Target, a co-chaperone DjlA N-terminal domain-containing protein from Parvularcula (possibly just one domain of it): MLHWLTDTHFKGDPSDRPGPVSPEVAAAALLIEAAHRDSNYTEIERDLATSAIMKMFRKDNAEAVALRREAEAAQASAPYMMRYMTAARDLDPDTKEKFITQLWCVIDSDREETVAESMLVSSVIDVLGISRERARSLRPALPRGEG

Starting design, a 68-residue minibinder: MSEKKKEIIKLAKEVEKKVEEKGDPDEMKAFMYVLGMVEEVLTFDDVDDEDEEMVIRMLKKQLARLNQ

Backbone model:
């Protein structure tokens, strides 16, 4: 996997870089990524992402599904995670905090938090400039059990 | 190549080694998130210094966890 790094070959062409993505599409893409379960992305995961979008952006179901589908298309054509992280910086401060809460909700909707999910959250809070302590306070209390 | 890009490559190789030694699929998935960003930084020449620093911080965080 990393063998090409030892050869210092870099294949990208700056002229082929995908265009910018809106902060809303970027946040939705990150929620979709958080909703993945061991390469599974089913109706359950889509519903989690849709619900999170509705809550953080005050969208009805149809609007949230449309945004989710736009984000899915963006990921399919340009799976560049830093692109989404940096675009999410342009969210307003209140929306950034709602995003962190919804990211926690998506991660906590299932079993144990994985290392990959922890890294994703940690990366997002770093990029958005939210302290670890504040991000922790934005995490909703869980029901008893893994629920 | 910039100083930050050289540091990114060095850190990515160190993290890769520790992830492979540990053999944990969860740590590998976490590394794949950061590796995608490493590839983006090394591929495109319009990545600014702050984004390069972000990638360095992410690599250092993962490395610190793997060394516990």
């Amino acid at each position: 996997m990393l063998h090409w790094l030892t050869d210092t070959h870099f294949k990208g062409d700056p002229s082929d870089r995908p265009g910018p993505v809106s902060p809303e599409v970027a946040a939705a893409a990150l929620l979709i990524e958080a909703a993945h379960r061991d390469s599974n992305y089913t109706e359950i995961e889509r519903d989690l992402a849709t619900s999170a979008i509705m809550k953080m952006f005050r969208k009805d179901n149809a609007e949230a599904v449309a945004l989710r589908r736009e984000a899915e298309a963006a990921q399919a054509s340009a799976p560049y995670m830093m692109r989404y992280m940096t675009a999410a910086r342009d969210l307003d401060p209140d929306t950034k905090e709602k995003f962190i809460t919804q990211l926690w909700c998506v991660i906590d909707s299932d079993r144990e938090e994985t290392v990959a999910e922890s890294m994703l959250v940690s990366s997002v809070i770093d990029v958005l400039g939210i302290s670890r302590e504040r991000a922790r306070s934005l995490r909703p209390a869980l029901p008893r059990g893994e629920g | 190549m910039s100083e930050k890009k050289k540091e990114i490559i060095k850190l990515a190789k160190e993290v890769e080694k520790k992830v492979e030694e540990k053999g944990d699929p969860d740590e590998m998935k976490a590394f794949m998130y950061v590796l995608g960003m490493v590839e983006e930084v090394l591929t495109f020449d319009d990545v600014d210094d702050e984004d390069e620093e972000m990638v360095i911080r992410m690599l250092k965080k993962q490395l610190a966890r793997l060394n516990q």

The site combined a largely nonpolar helical surface on the target (Met81, Met82, Val115, Ala116, Met119, Leu120, Val127), charged neighbours such as Arg89 and Asp126, and an N-terminal stretch including Leu2, Phe10 and Arg17. The binder met it mainly with helices 2 and 3 and the loop between them. All structures and binding effects described here were computed, and none was measured.

The first mutant, p.Asp26Trp, had lower predicted affinity than the starting design. In binder helix 2, Asp26 had rested against target Thr114 and Val115 and hydrogen-bonded to the backbone of Val115 and Ala116. With tryptophan, no reliable binding pose emerged. A bulky ring probably could not replace a small hydrogen-bond acceptor there.

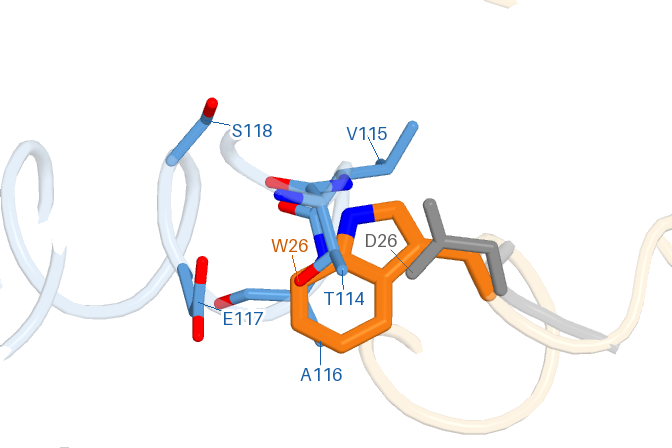
The p.Asp26Trp mutant laid onto the earlier pose near target Thr114, Val115 and Ala116, with the old side chain gray, the new one orange and target residues blue. In every panel, a dashed line is a polar contact in that particular model; the text goes by what most predictions agree on, which may be fewer bonds.

With p.Asp46Phe/p.Gln62Asn, predicted affinity was about the same. Binder loop residue 46 traded a salt bridge with target Arg17 for packing against Arg17 and Arg83, while the shorter Asn62 in helix 3 largely lost touch with target Met119. Gains and losses may have cancelled, and the starting design remained the working design.

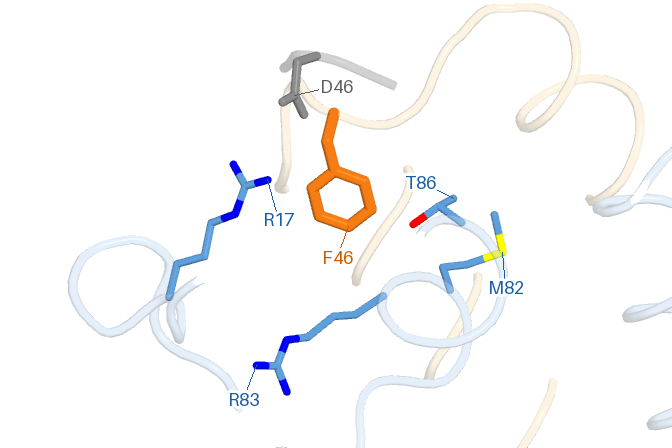
p.Asp46Phe near target Arg17 and Arg83, with the old binder laid onto the new pose.

Predicted affinity was lower for p.Ala30Met. The binder's Ala30, in helix 2, had nestled against target Val115, Ala116 and Met119, and the mutant could not be placed with confidence. The helices probably approached too closely here to admit a long side chain.

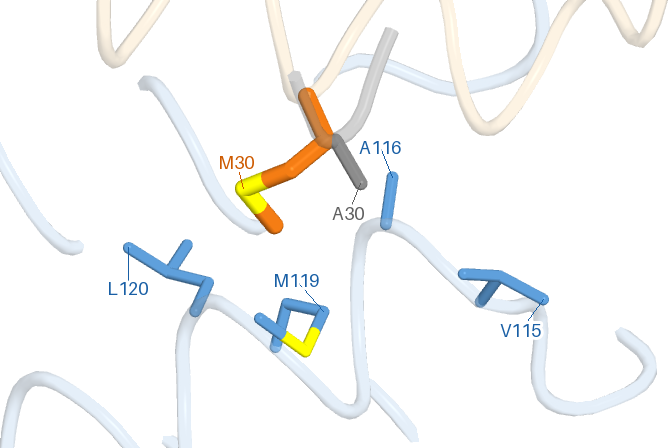
p.Ala30Met with target Val115, Ala116, Met119 and Leu120.

The pair p.Asp26Met/p.Asp46Ala lowered predicted affinity. It removed the side chains that had bonded to the target's Val115–Ala116 backbone and to its Arg17, and left the pose uncertain. Neither swap was isolated, though the earlier mutants cast more suspicion on position 26.

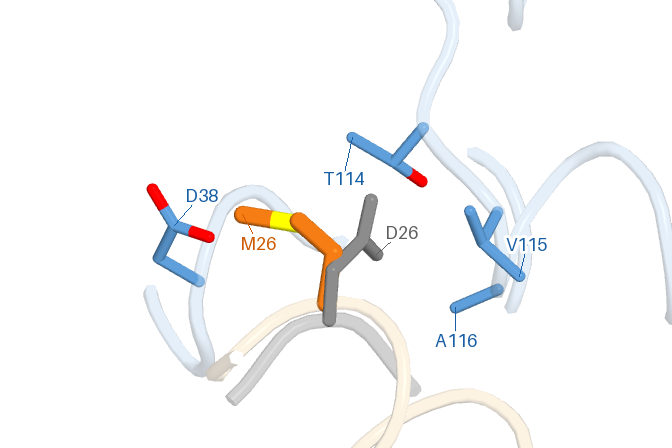
p.Asp26Met with target Thr114, Val115 and Ala116.

p.Val34Ala gave higher predicted affinity and became the working design. Val34 in binder helix 2 had only grazed target Met119, and alanine made no lasting contact. Elsewhere, binder Glu40 gained a hydrogen bond to the backbone of target Met81, while binder Ala30 and Met58 lost packing on target Met119 and Ser123, respectively. The smaller side chain may have let the helix settle differently.

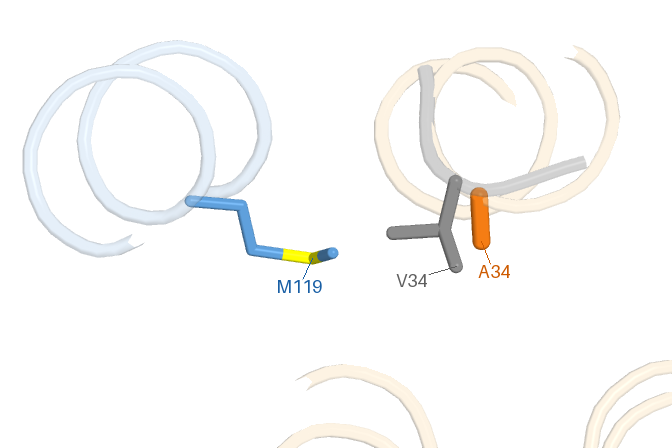
p.Val34Ala beside target Met119.

For p.Met54Ile, predicted affinity hardly moved, and the swap was not kept. In binder helix 3, methionine had reached target Met82, Asp126 and Val127. The shorter, branched isoleucine gave up Met82, while binder Ala30 regained target Met119.

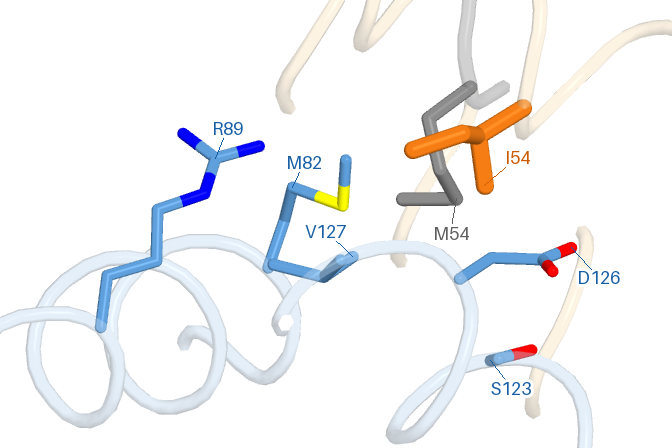
p.Met54Ile with target Met82, Asp126 and Val127.

p.Gly36Asp left predicted affinity essentially unchanged. Glycine in binder helix 2 had made no stable contact, whereas aspartate hydrogen-bonded to the backbone of target Met81. The cost of stripping water from a carboxylate may have offset that bond, and glycine stayed.

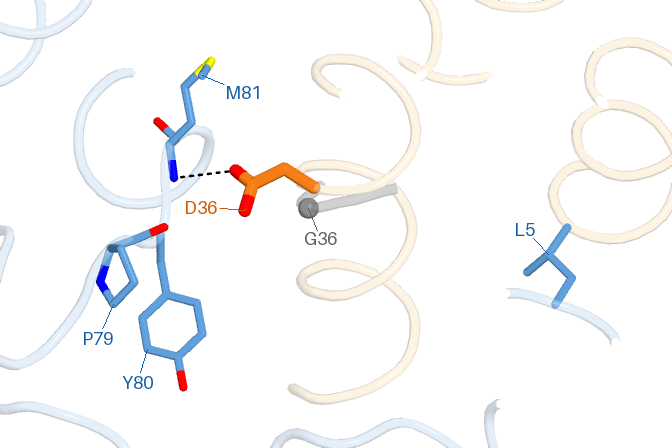
p.Gly36Asp with target Pro79, Tyr80 and Met81.

Predicted affinity was similar with p.Leu35His. Neither side chain at this position of binder helix 2 held steadily to the target, which plausibly explained the indifference. Leucine was retained.

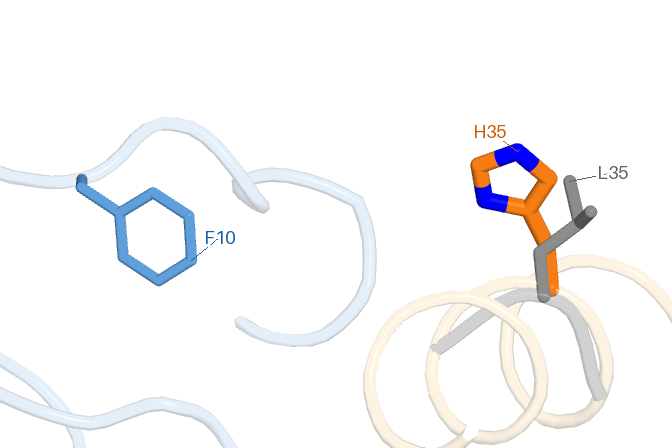
p.Leu35His near target Phe10.

The mutant p.Tyr33Leu raised predicted affinity and became the working design. Tyrosine in binder helix 2 had hydrogen-bonded to the target's Glu33 and packed against that residue, Met81, Ala116 and Leu120. Leucine gave up the hydrogen bond and sat against Met81, Met119 and Leu120, and binder Ala34 now reached target Met119 too. A compact aliphatic side chain apparently suited this greasy patch better than a long ring with a polar tip.

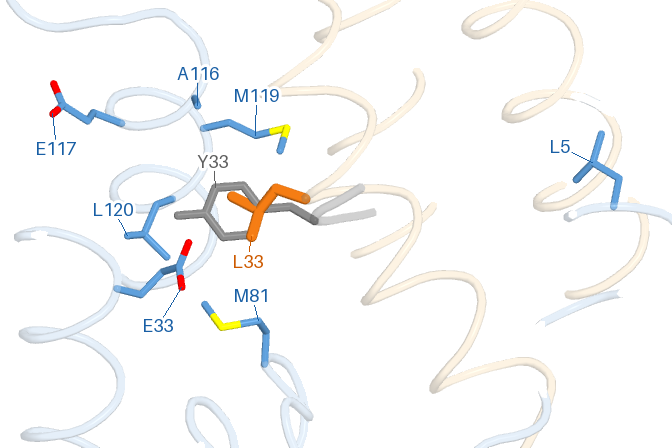
p.Tyr33Leu with target Glu33, Met81, Met119 and Leu120.

On this background, p.Met54Ile made no appreciable difference to predicted affinity. Isoleucine held target Asp126 and Val127 but lost Met82 and Ser123, while binder Glu50 formed a salt bridge with target Arg89. Methionine stayed, though its extra reach seemed dispensable.

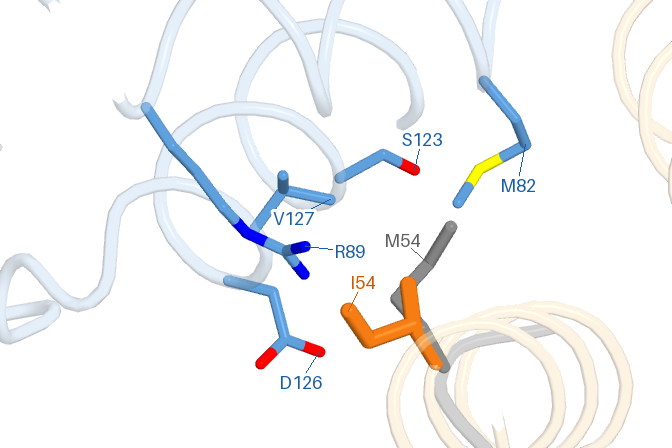
p.Met54Ile with target Met82, Ser123, Asp126 and Val127.

Predicted affinity was far lower for p.Glu40Ile/p.Met54Asn, and no dependable pose was found. Glu40 in binder helix 2 had packed on target Tyr80 and Met82 and hydrogen-bonded to the backbone of Met81, Met82 and Arg83, which an isoleucine side chain cannot do. Asn54 put a polar group where nonpolar residues had served. Either swap, or both, could have caused the drop.

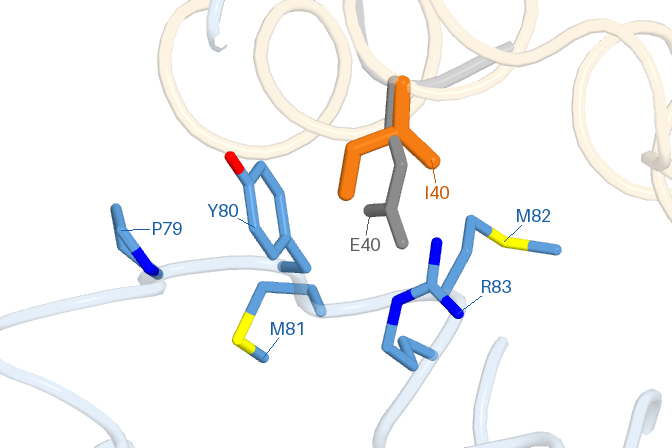
p.Glu40Ile near target Tyr80, Met81, Met82 and Arg83, with the mutant laid onto the earlier pose.

With p.Val47Tyr, predicted affinity was higher, and the swap joined the working design. Valine in the binder loop had by then no consistent contact. Tyrosine reached target Met82, Arg83 and Thr86 and hydrogen-bonded to the Arg83 backbone, probably filling unused space with a ring that could both pack and bond. Binder Val41 also gained packing on target Met82, and binder Asp45 a salt bridge with target Arg17.

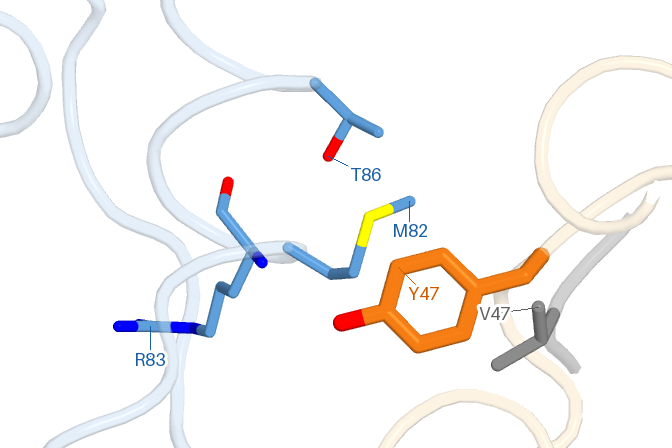
p.Val47Tyr with target Met82, Arg83 and Thr86.

p.Lys29Leu had little effect on predicted affinity and was set aside. Lysine in binder helix 2 had leaned on target Ala116, which leucine merely brushed, so that contact probably contributed little.

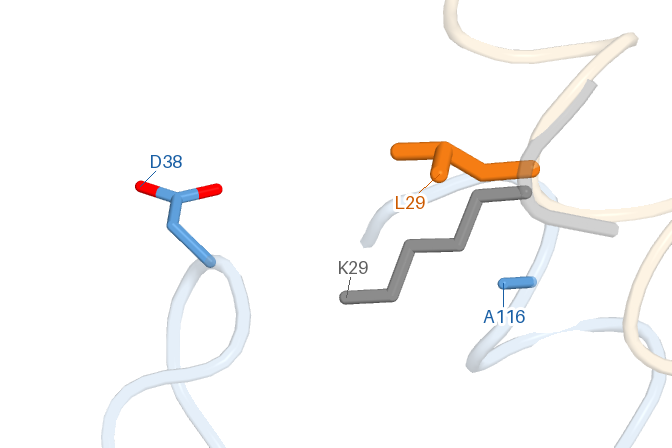
p.Lys29Leu with target Asp38 and Ala116.

The double mutant p.Met28Ile/p.Val55Trp showed lower predicted affinity. In binder helix 2, Met28 had packed on target Met1, whereas isoleucine just skimmed Leu2. In helix 3, Trp55 touched target Met82 as valine had, and binder Tyr47 lost its packing on target Arg83. Crowding by tryptophan was possible, but the swaps were not tested separately.

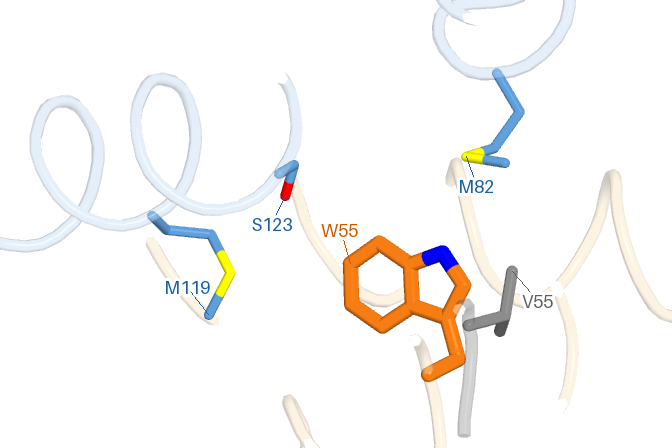
p.Val55Trp with target Met82, Met119 and Ser123.

Predicted affinity held roughly level with p.Phe44Tyr/p.Lys60Glu, and neither swap was kept. Phe44 in the binder loop had touched target Pro14, Asp16, Arg17, Pro18 and Tyr80, of which tyrosine retained only Arg17 and Pro18. Position 60 in helix 3 stayed clear of the target with either charge.

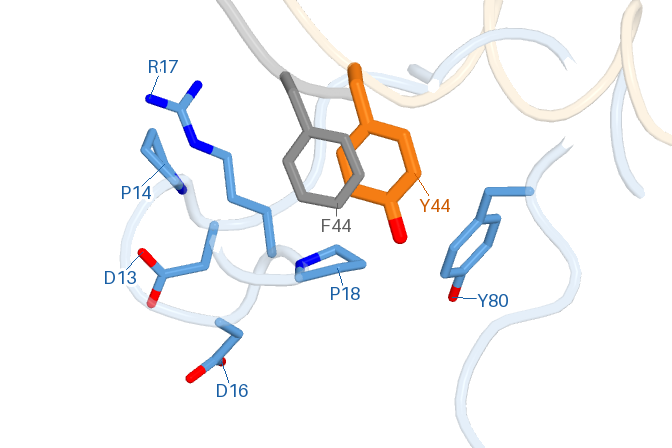
p.Phe44Tyr with target Pro14, Asp16, Arg17, Pro18 and Tyr80.

For p.Thr43Val, predicted affinity was much as before, so threonine stayed. At the end of binder helix 2, it had packed on target Gly12 and hydrogen-bonded to its backbone. The similarly shaped valine lost that bond but packed on Gly12 and Pro14, and binder Glu39 bonded to the backbone of target Lys11, perhaps compensating.

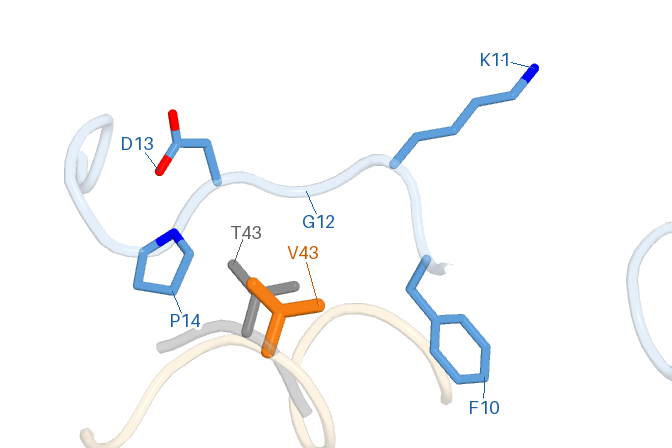
p.Thr43Val with target Lys11, Gly12 and Pro14.

p.Met37Ile/p.Gln62Met brought higher predicted affinity, and both swaps entered the working design. In binder helix 2, Ile37 kept methionine's contacts with target Met81 and Met82 but lost Met85. In helix 3, Met62 packed on target Met119, which glutamine had scarcely reached. Binder Leu33 and Val55 lost contact with target Leu120 and Met82, respectively. Better nonpolar cover of Met119 was a plausible benefit, but neither swap could be credited alone.

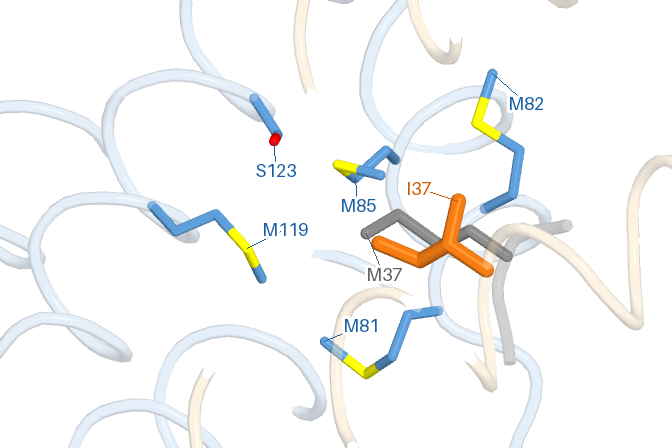
p.Met37Ile with target Met81, Met82 and Met85.

Reversing a charge with p.Lys29Glu left predicted affinity about where it was, and lysine stayed. Glutamate rested on target Ala116 as lysine had, suggesting that charge mattered little at this binder position.

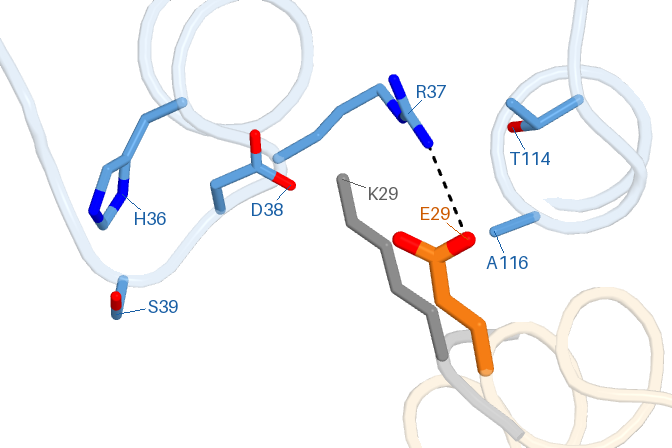
p.Lys29Glu with target Arg37, Asp38 and Ala116.

Predicted affinity was comparable for p.Phe44Trp, which was not adopted. The larger ring in the binder loop kept target Asp16, Arg17 and Pro18, added Gly12 and Asp13, and lost Tyr80. This stretch of the target seemed to accept various aromatic rings without a clear preference.

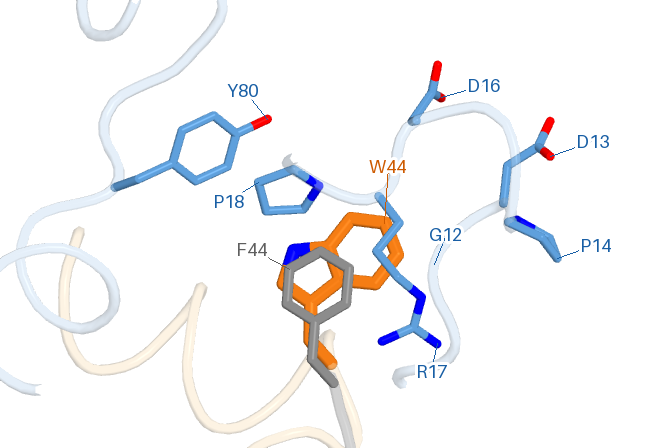
p.Phe44Trp with target Gly12, Asp13, Asp16, Arg17, Pro18 and Tyr80.

The best design overall was p.Tyr33Leu/p.Val34Ala/p.Met37Ile/p.Val47Tyr/p.Gln62Met, with a confidently modelled interface and far higher predicted affinity than the starting design.

Final design: MSEKKKEIIKLAKEVEKKVEEKGDPDEMKAFMLALGIVEEVLTFDDYDDEDEEMVIRMLKKMLARLNQ

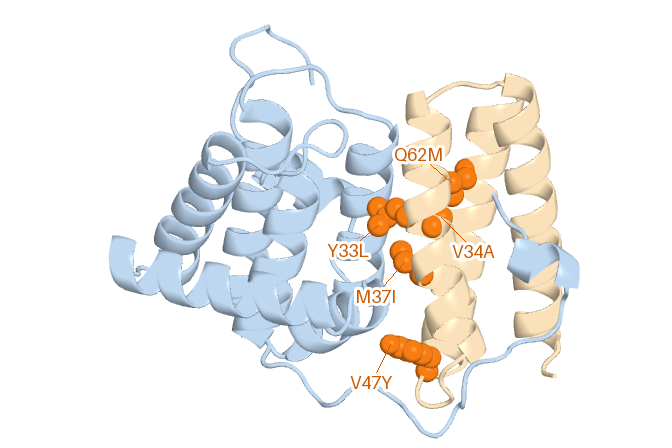
The whole final complex, with the target pale blue, the binder pale orange and side chains that differ from the start as orange spheres.

Against this target, the predictions favored a close-fitting nonpolar face on binder helix 2: a small Ala30 against target Val115 and Ala116, Ala34 beside Met119, and Leu33 against Met81 and Met119. Binder Ile37 on target Met81 and Met82 and binder Met62 on target Met119 were favored as a pair. In the binder loop, Tyr47 was preferred to valine, packing on target Met82 and Thr86 and bonding to the Arg83 backbone.

The predictions also favored keeping binder Asp26 and Glu40, whose carboxylates bonded to the target backbone at Val115 and at Met81 to Arg83, though Glu40 was only changed alongside another swap. Salt bridges from binder Asp46, Asp51 and Arg57 to target Arg17, Arg89 and Asp126, respectively, edged the modelled interface, but their individual worth was not established. Binder position 54 took methionine or isoleucine, position 44 took each aromatic tried, and positions 29, 35, 36, 43 and 60 tolerated the swaps made there. The changes to avoid, by prediction, were a large nonpolar residue at binder position 26, a long side chain at 30, the pair p.Met28Ile/p.Val55Trp and, most of all, p.Glu40Ile/p.Met54Asn.